# Nanobody mutations against 40S ribosomal protein S25

The target is 40S ribosomal protein S25 from Lotharella.

Target sequence: MVSKKSTRKITNLNTTFSKKISNLSPMIKNDILKEIKLKKVFTSLSISCLLNIKHSIILHIIEKLMFEKHLILIQYSTKEKFYILINPDII

Starting nanobody, numbered sequentially along the chain: QVQLVETGGGLVQAGGSLRLSCAASGNLVSRAVFGWFRQAPGKQRELVAAITSDDDPVYADSVKGRFTISRDNTKGSVYLQMNSLKPEDTAVYYCAAFLYSSSGKQENYWGRGTQVTVSS

Backbone model:
């Protein structure tokens, strides 16, 4: 009945961010995934600007796709990151 | 350990063709994503083409319709057929391999590069 509050310290910062993103509208999430599937090669900023969606939301989706091994990250400078979709089953 | 050796670069006239080859060796090569990248003097390295272990290719917009990437898993080789070459294709071309280790960490390997020069 009482919610667990004190177990949220360091993991809660990551968990709270993940919960906010995981409550993302299925429609918006689907739009992001469809654009990633269409582009196959992209940057986080390119998706954010094209769809007019907050960059942090795009980064969270990318982080999840990276964790599930759907993307390859390519970074040849500290400032430029781009991704290649290697597993299109991301819906 | 993956090792990558590029060959096939050289001087060619505009409108001509070249075929680059990348000999890949080492463990887990068949599971790798391979890519061709290029870097012109004073410019940042850019992706030209990549190909997954399932032979699914992707291309930069600037080379679509002119360049073709392919792989031969039995030889551990990756190729870039470059047709209709333009002076702006002049660059050092690098072969690269990307794979996930058994621990799930992405590992990146780069070749030494081969020069392609397209004269007008």
């Amino acid at each position: 009945m009482v919610s667990k509050k004190s177990t949220r310290k360091i993991t809660n910062l990551n968990t709270t961010f993940s919960k906010k993103i995981s409550n993302l509208s299925p429609m918006i999430k689907n739009d992001i995934l469809k654009e990633i599937k269409l582009k196959k090669v992209f940057t986080s900023l390119s998706i954010s600007c094209l769809l007019n969606i907050k960059h942090s939301i795009i980064l969270h989706i990318i982080e999840k796709l990276m964790f599930e091994k759907h993307l390859i990250l390519i970074q040849y400078s500290t400032k430029e990151k781009f991704y290649i979709l290697i597993n299109p089953d991301i819906i | 350990q993956v090792q990558l050796v590029e060959t096939g670069g050289g001087l060619v006239q505009a409108g001509g063709s070249l075929r680059l080859s990348c000999a890949a060796s080492g463990n887990l090569v068949s599971r790798a994503v391979f890519g061709w990248f290029r870097q012109a003097p004073g410019k940042q390295r850019e992706l030209v083409a990549a190909i997954t272990s399932d032979d699914d290719p992707v291309y930069a917009d600037s080379v679509k319709g002119r360049f073709t990437i392919s792989r031969d898993n039995t030889k551990g080789s990756v190729y870039l057929q470059m047709n209709s070459l333009k002076p702006e294709d002049t660059a050092v071309y690098y072969c690269a391999a990307f794979l996930y280790s058994s621990s799930g960490k992405q590992e990146n390997y780069w070749g030494r590069g081969t020069q392609v020069t397209v004269s007008s």

All structures and outcomes here are computed predictions of the interface, not laboratory measurements.

## Thr52Gly, Tyr100Leu and Gly104Asp

This design ranks far lower than its parent, the starting nanobody, and has no reliable pose. In the parent, CDR2 residue Thr52 rests against target Ile86. In CDR3, Tyr100 packs against target Lys69, Ile72 and Ile86 and hydrogen-bonds to the Leu71 backbone, while Gly104 only grazes target Lys69. Leucine lacks both the ring and the hydroxyl, a plausible cost, though any of the three mutations could contribute.

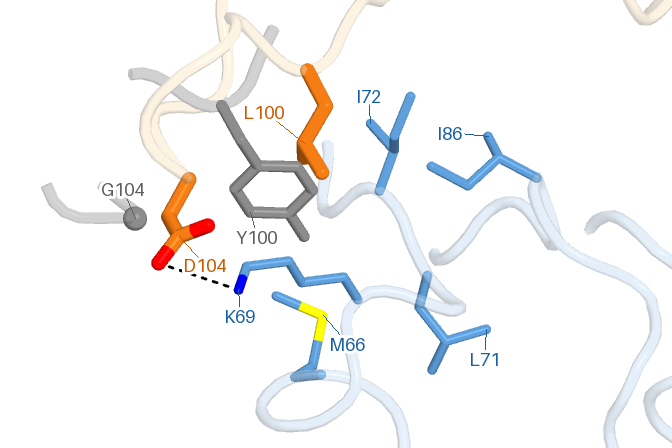
Tyr100Leu and Gly104Asp near target Lys69, Leu71 and Ile72, with old side chains gray, new ones orange and target residues blue. Dashes in these pictures mark polar contacts in a single prediction; the text follows the consensus of the predictions, so the two can differ.

## Val33Phe, Tyr100Arg and Gly104Glu

Predicted binding is much weaker, with no dependable pose. Val33, in CDR1, touches target Ile86, where phenylalanine may be too bulky. Arginine at binder position 100 would bring positive charge toward target Lys69, and Glu104 gives up glycine's flexibility.

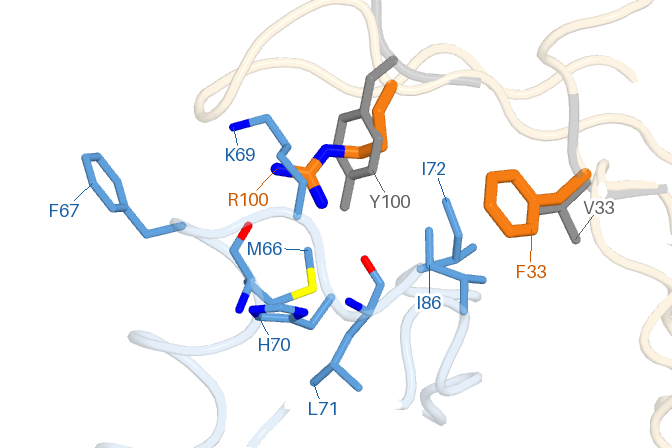
Tyr100Arg and Val33Phe overlaid on the parent's pose, near target Lys69, Ile72 and Ile86.

## Asp56His, Phe98Asn and Tyr100Met

Computed binding goes down sharply, and the pose is unresolved. The parent's Asp56 (CDR2) forms a salt bridge with target Lys40, and Phe98 (CDR3) covers target Ile72 and Ile74. The mutations remove that negative charge and two aromatic rings, probably leaving the target's hydrophobic strands poorly covered.

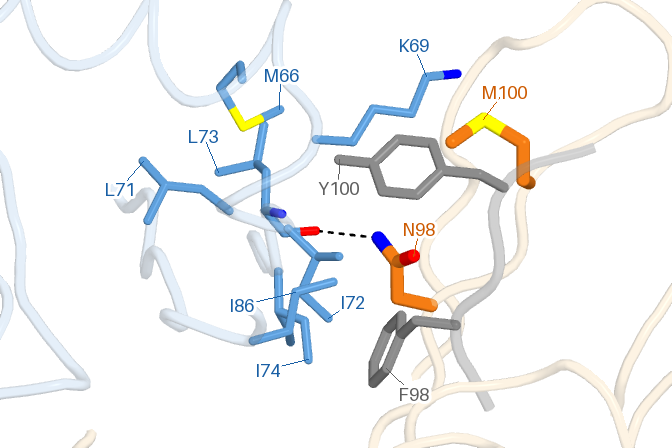
Tyr100Met and Phe98Asn near target Leu71, Ile72 and Ile74.

## Val33Phe and Gln106Val

The pair greatly underperforms in silico, yielding no trustworthy pose even with Tyr100 intact. Gln106, in CDR3, lies against target Ile72 and Leu73 and hydrogen-bonds to the Leu73 backbone. Valine's side chain cannot make that bond, but crowding by Phe33 is also possible.

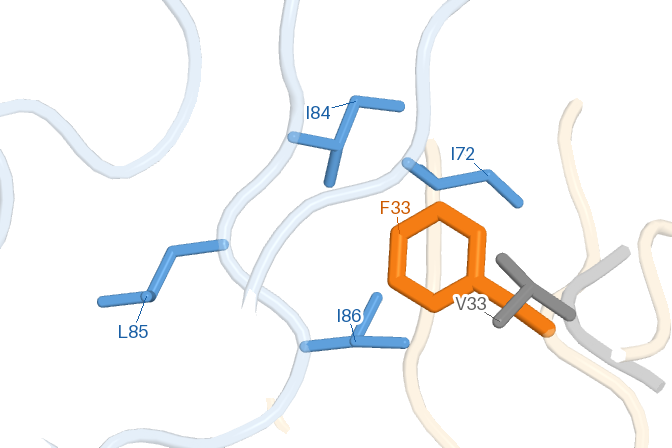
Val33Phe near target Ile84 and Ile86.

## Thr52Ala, Asp54Asn and Lys105Glu

This design ranks higher and becomes the parent. The pose shifts, and Ala52 meets target Pro88 instead of Ile86. Asp54 has no stable contact, whereas Asn54 packs against target Pro88 and Asp89 and hydrogen-bonds to the latter. A neutral amide plausibly approaches this acid more easily than another acid can. Binder Ser53 also gains hydrogen bonds to target Ile86 and Asn87.

Framework residues Phe37 and Arg45 lose their packing on target Ile74 and Tyr76, respectively. CDR3 position 105 makes no lasting contact in either form.

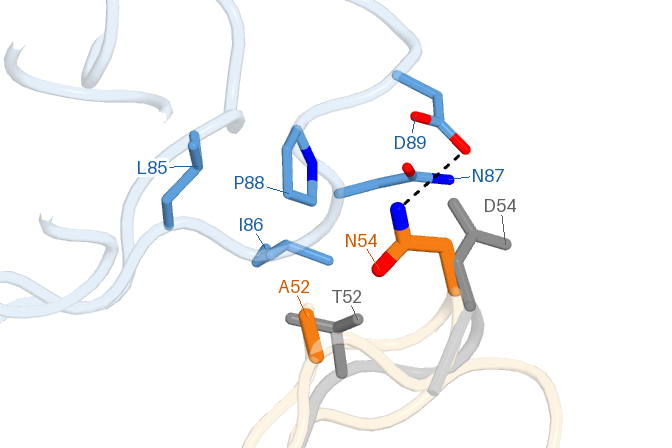
Thr52Ala and Asp54Asn near target Ile86, Pro88 and Asp89, with the parent overlaid on the new pose.

## Asp56Ser and Tyr100Trp

These mutations are predicted to stabilize the complex, and both are carried forward. Trp100 retains target Lys69, Ile72 and the Leu71 backbone hydrogen bond, trading packing on Leu71 and Ile86 for Ile10 and Met66. Its larger ring system may suit these hydrophobic neighbors while still offering a donor. Ser56 rests on target Lys40, as Asp56 does in the shifted parent, and framework Leu47 gains target Phe82.

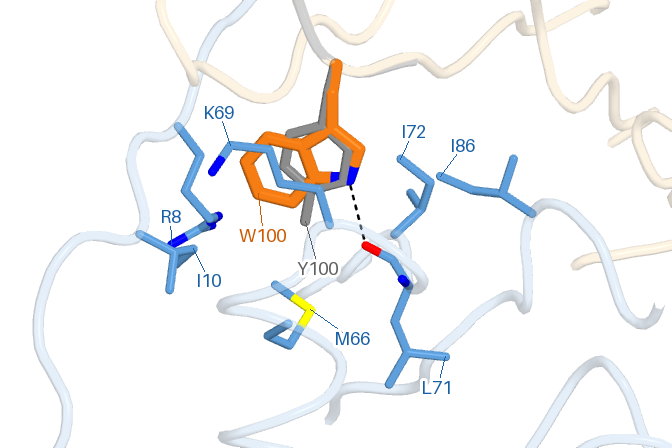
Tyr100Trp near target Ile10, Met66 and Leu71, with the parent overlaid on the new pose.

## Ser53Ile, Gln106Trp and Asn108Asp

Predicted binding is far weaker, and no convincing pose emerges. All three original residues make backbone-to-backbone hydrogen bonds: Ser53 with target Ile86, Gln106 with target Arg8, and Asn108, in CDR3, with target Ser6. Added bulk or charge may disturb these pairings, which need close, aligned chains.

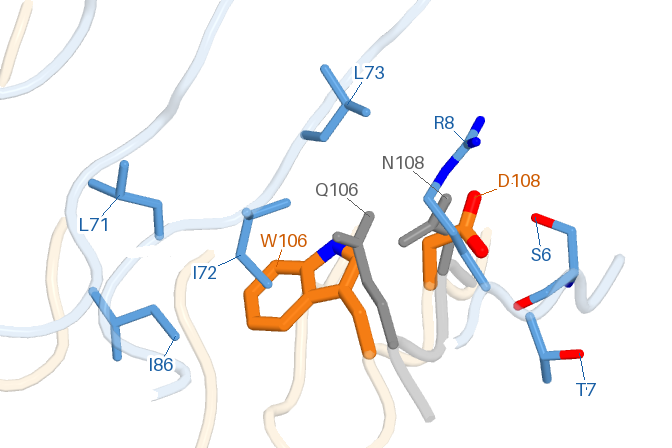
Gln106Trp and Asn108Asp overlaid on the parent's pose, near target Ser6, Arg8 and Leu73.

## Val58Tyr, Trp100Glu and Asn108Lys

The design ranks far lower, in a shifted pose. Glu100 abandons tryptophan's contacts for target Asn87, consistent with a carboxylate suiting neither hydrophobic neighbors nor a backbone carbonyl. Lys108 loses the bonds to target Ser6 and touches Ile72. In CDR2, Tyr58 keeps target Val41 and exchanges Lys40 for Phe82; its own effect cannot be separated.

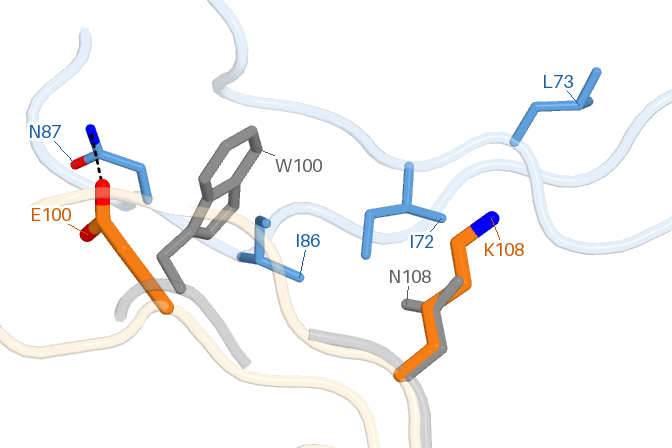
Trp100Glu and Asn108Lys near target Ile72 and Asn87, with the parent overlaid on the new pose.

## Ser56Arg and Tyr109Arg

Computed binding drops steeply. As the pose shifts, Arg56 leaves target Lys40 for Pro88 and a salt bridge with Asp89, and CDR3 position 109 loses its packing on target Lys5. Both arginines replace residues beside target lysines, so repulsion is a reasonable inference. A new salt bridge does not guarantee a better interface.

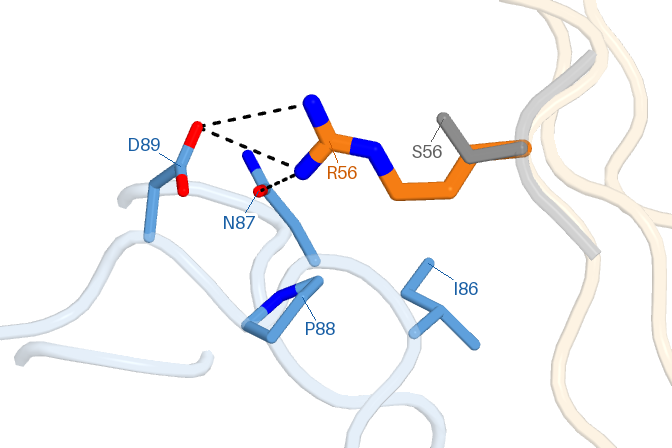
Ser56Arg near target Pro88 and Asp89, with the parent overlaid on the new pose.

## Val33Ile and Asn108Gln

Despite their conservative chemistry, these mutations are predicted to destabilize the complex greatly. Ile33 keeps target Ile86 but loses Ile84. Gln108 preserves the backbone pairing with target Ser6 but loses the second hydrogen bond. The framework gains a contact with target Met1 while releasing Glu80 and Phe82. One extra carbon at either site may be enough to upset the fit.

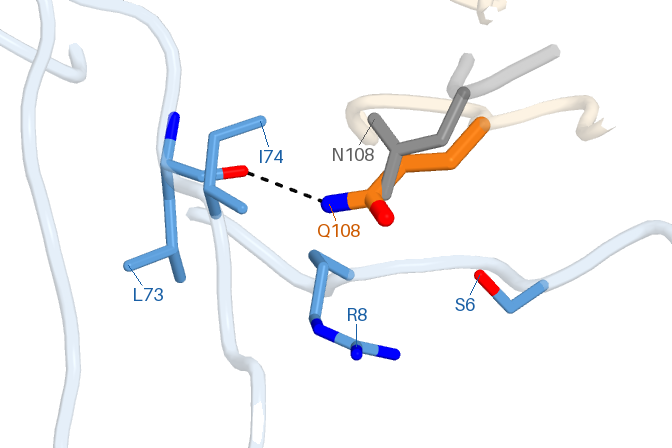
Asn108Gln near target Ser6 and Arg8.

## Ser53Arg and Val58Tyr

This pair outperforms the parent in silico and replaces it. Arg53 keeps the backbone pairing with target Ile86 and swaps serine's other hydrogen bonds for packing on Ile86 and Asn87, probably using its long aliphatic stem. Tyr58 holds target Val41 but not Lys40, which now hydrogen-bonds to binder Ser56 and the Pro57 backbone. Trp100 loses target Ile72. Tyr58's earlier poor showing may therefore reflect its companions.

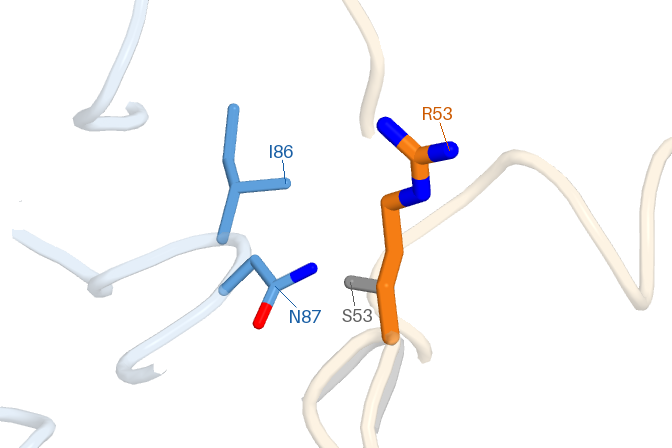
Ser53Arg beside target Ile86 and Asn87.

## Phe98Leu and Glu107Asp

Predicted binding is much weaker, without a credible pose. Phe98 spans target Ile72, Ile74 and Ile84, whereas neighboring CDR3 residue Glu107 only brushes target Ser6 and Thr7. The lost ring is the likelier cause, suggesting that hydrophobicity alone is insufficient here.

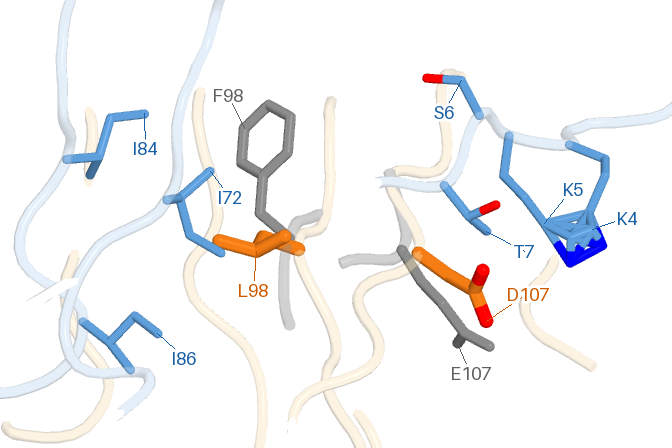
Phe98Leu and Glu107Asp overlaid on the parent's pose, near target Ser6, Ile72 and Ile84.

## Tyr58Phe, Trp100Tyr and Asn108Thr

The design ranks lower. Phe58 still touches target Val41. Tyr100 keeps the bond to target Leu71 and recovers its former packing, but gives up Ile10 and Met66. Thr108 retains only the backbone pairing with target Ser6. Shorter aromatic reach and the missing hydrogen bond could both matter.

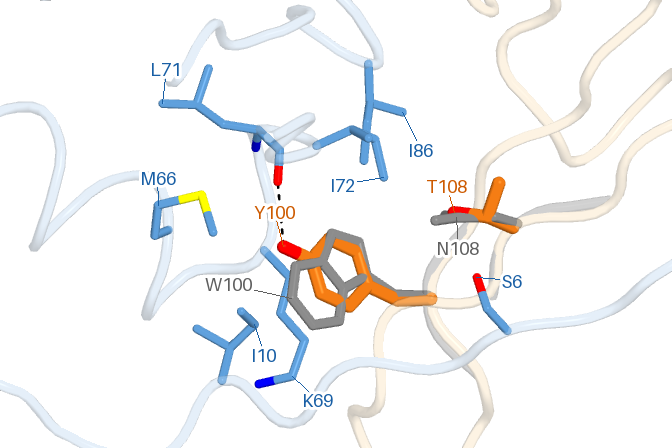
Trp100Tyr and Asn108Thr near target Ser6, Ile10, Met66 and Leu71.

## Phe98Tyr and Tyr109Trp

Computed binding goes down. Tyr98 holds target Ile72 and Ile74 but loses Ile84, perhaps because its hydroxyl fits poorly among isoleucines. Trp109 still lies on target Lys5. CDR3 gains packing elsewhere, but the framework loses contacts with target Tyr76 and Phe82.

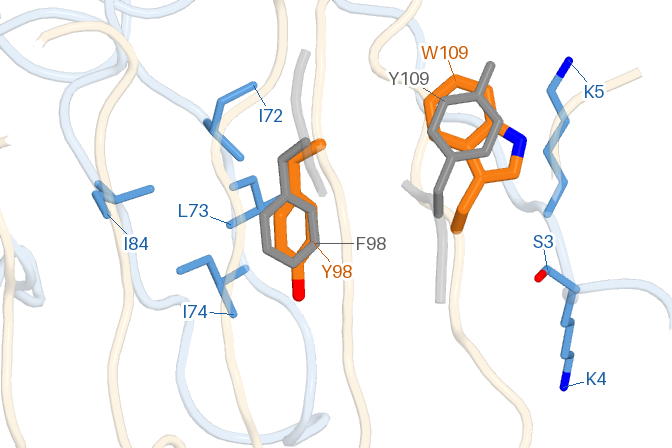
Phe98Tyr and Tyr109Trp near target Lys5, Ile72, Ile74 and Ile84.

## Asn54Gln and Tyr58Arg

This design underperforms in silico and adopts a different pose. Gln54 leaves target Pro88 and Asp89 and only skims Gln75 and Tyr76. Arg58 leaves target Val41 for Ile72 and a hydrogen bond to the Leu73 backbone. Its charge may be unwelcome near target Lys40, though so large a rearrangement obscures local causes.

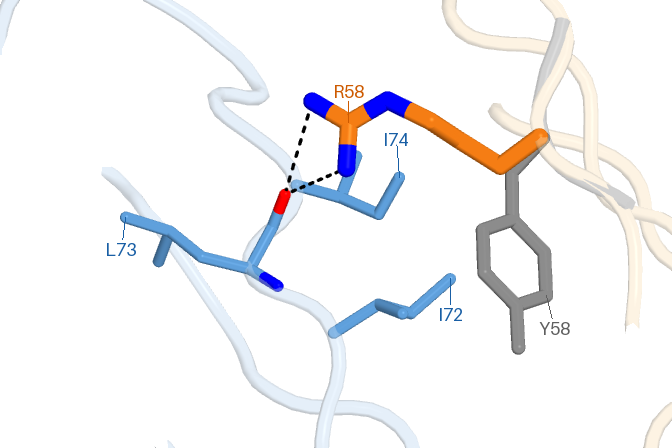
Tyr58Arg near target Ile72 and Leu73, with the parent overlaid on the new pose.

## Arg53Asn and Ser56Thr

Predicted binding is weaker. Asn53 maintains the backbone pairing with target Ile86 but loses arginine's packing. Thr56 touches target Lys40 without serine's hydrogen bond, and binder Ala52 loses target Pro88. CDR2 appears to sit less snugly.

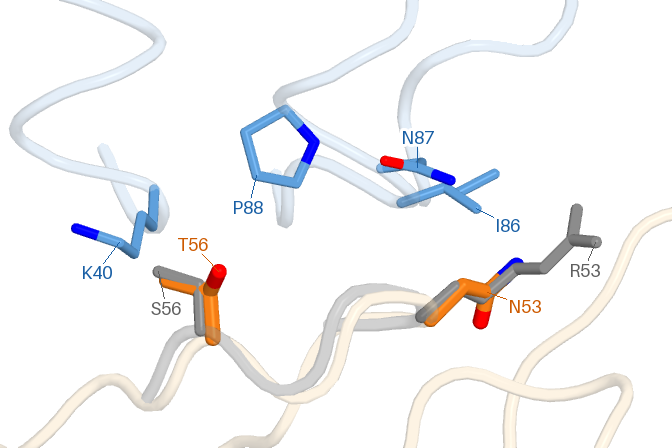
Arg53Asn and Ser56Thr near target Lys40, Ile86 and Asn87.

## Ala52Ile, Phe98Glu and Tyr109Glu

The design ranks far lower, and its pose cannot be placed reliably. Glu98 would put a charge against three target isoleucines, and Ile52 may crowd target Pro88. Glu109 could attract target Lys5, but sacrifices the ring that packs against it.

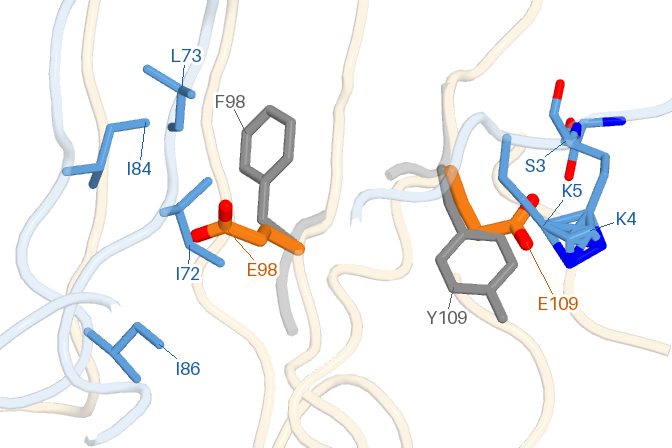
Phe98Glu and Tyr109Glu overlaid on the parent's pose, near target Lys5, Ile72 and Ile84.

## What the predictions favor

The best design carries Thr52Ala, Ser53Arg, Asp54Asn, Asp56Ser, Val58Tyr, Tyr100Trp and Lys105Glu. It ranks far higher than the starting nanobody, with a confidently predicted interface.

Final sequence: QVQLVETGGGLVQAGGSLRLSCAASGNLVSRAVFGWFRQAPGKQRELVAAIARNDSPYYADSVKGRFTISRDNTKGSVYLQMNSLKPEDTAVYYCAAFLWSSSGEQENYWGRGTQVTVSS

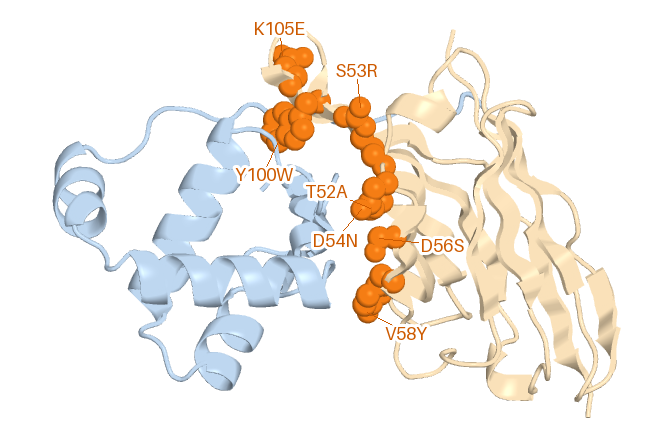
The final complex, with the target pale blue, the binder pale orange and side chains that differ from the start as orange spheres.

Because mutations always come in groups, individual preferences remain inferences. In CDR3, the predictions favor phenylalanine at 98 over the target's isoleucine cluster, and tryptophan at 100 to reach target Ile10 and Met66 while bonding to Leu71. Gln106 and Asn108 pair with target Arg8 and Ser6, and Tyr109 covers target Lys5.

In CDR2, they favor small residues at 52 and 56, long arginine at 53 along target Ile86 and Asn87, asparagine at 54 beside target Asp89, and tyrosine at 58 on target Val41. Compact Val33 in CDR1 and framework contacts with target Tyr76, Glu80 and Phe82 support the pose.

Designs fare worse in silico with nonaromatic residues at binder positions 98 or 100, extra bulk at 33, arginine in place of residues beside target lysines, or replacements for Gln106 and Asn108.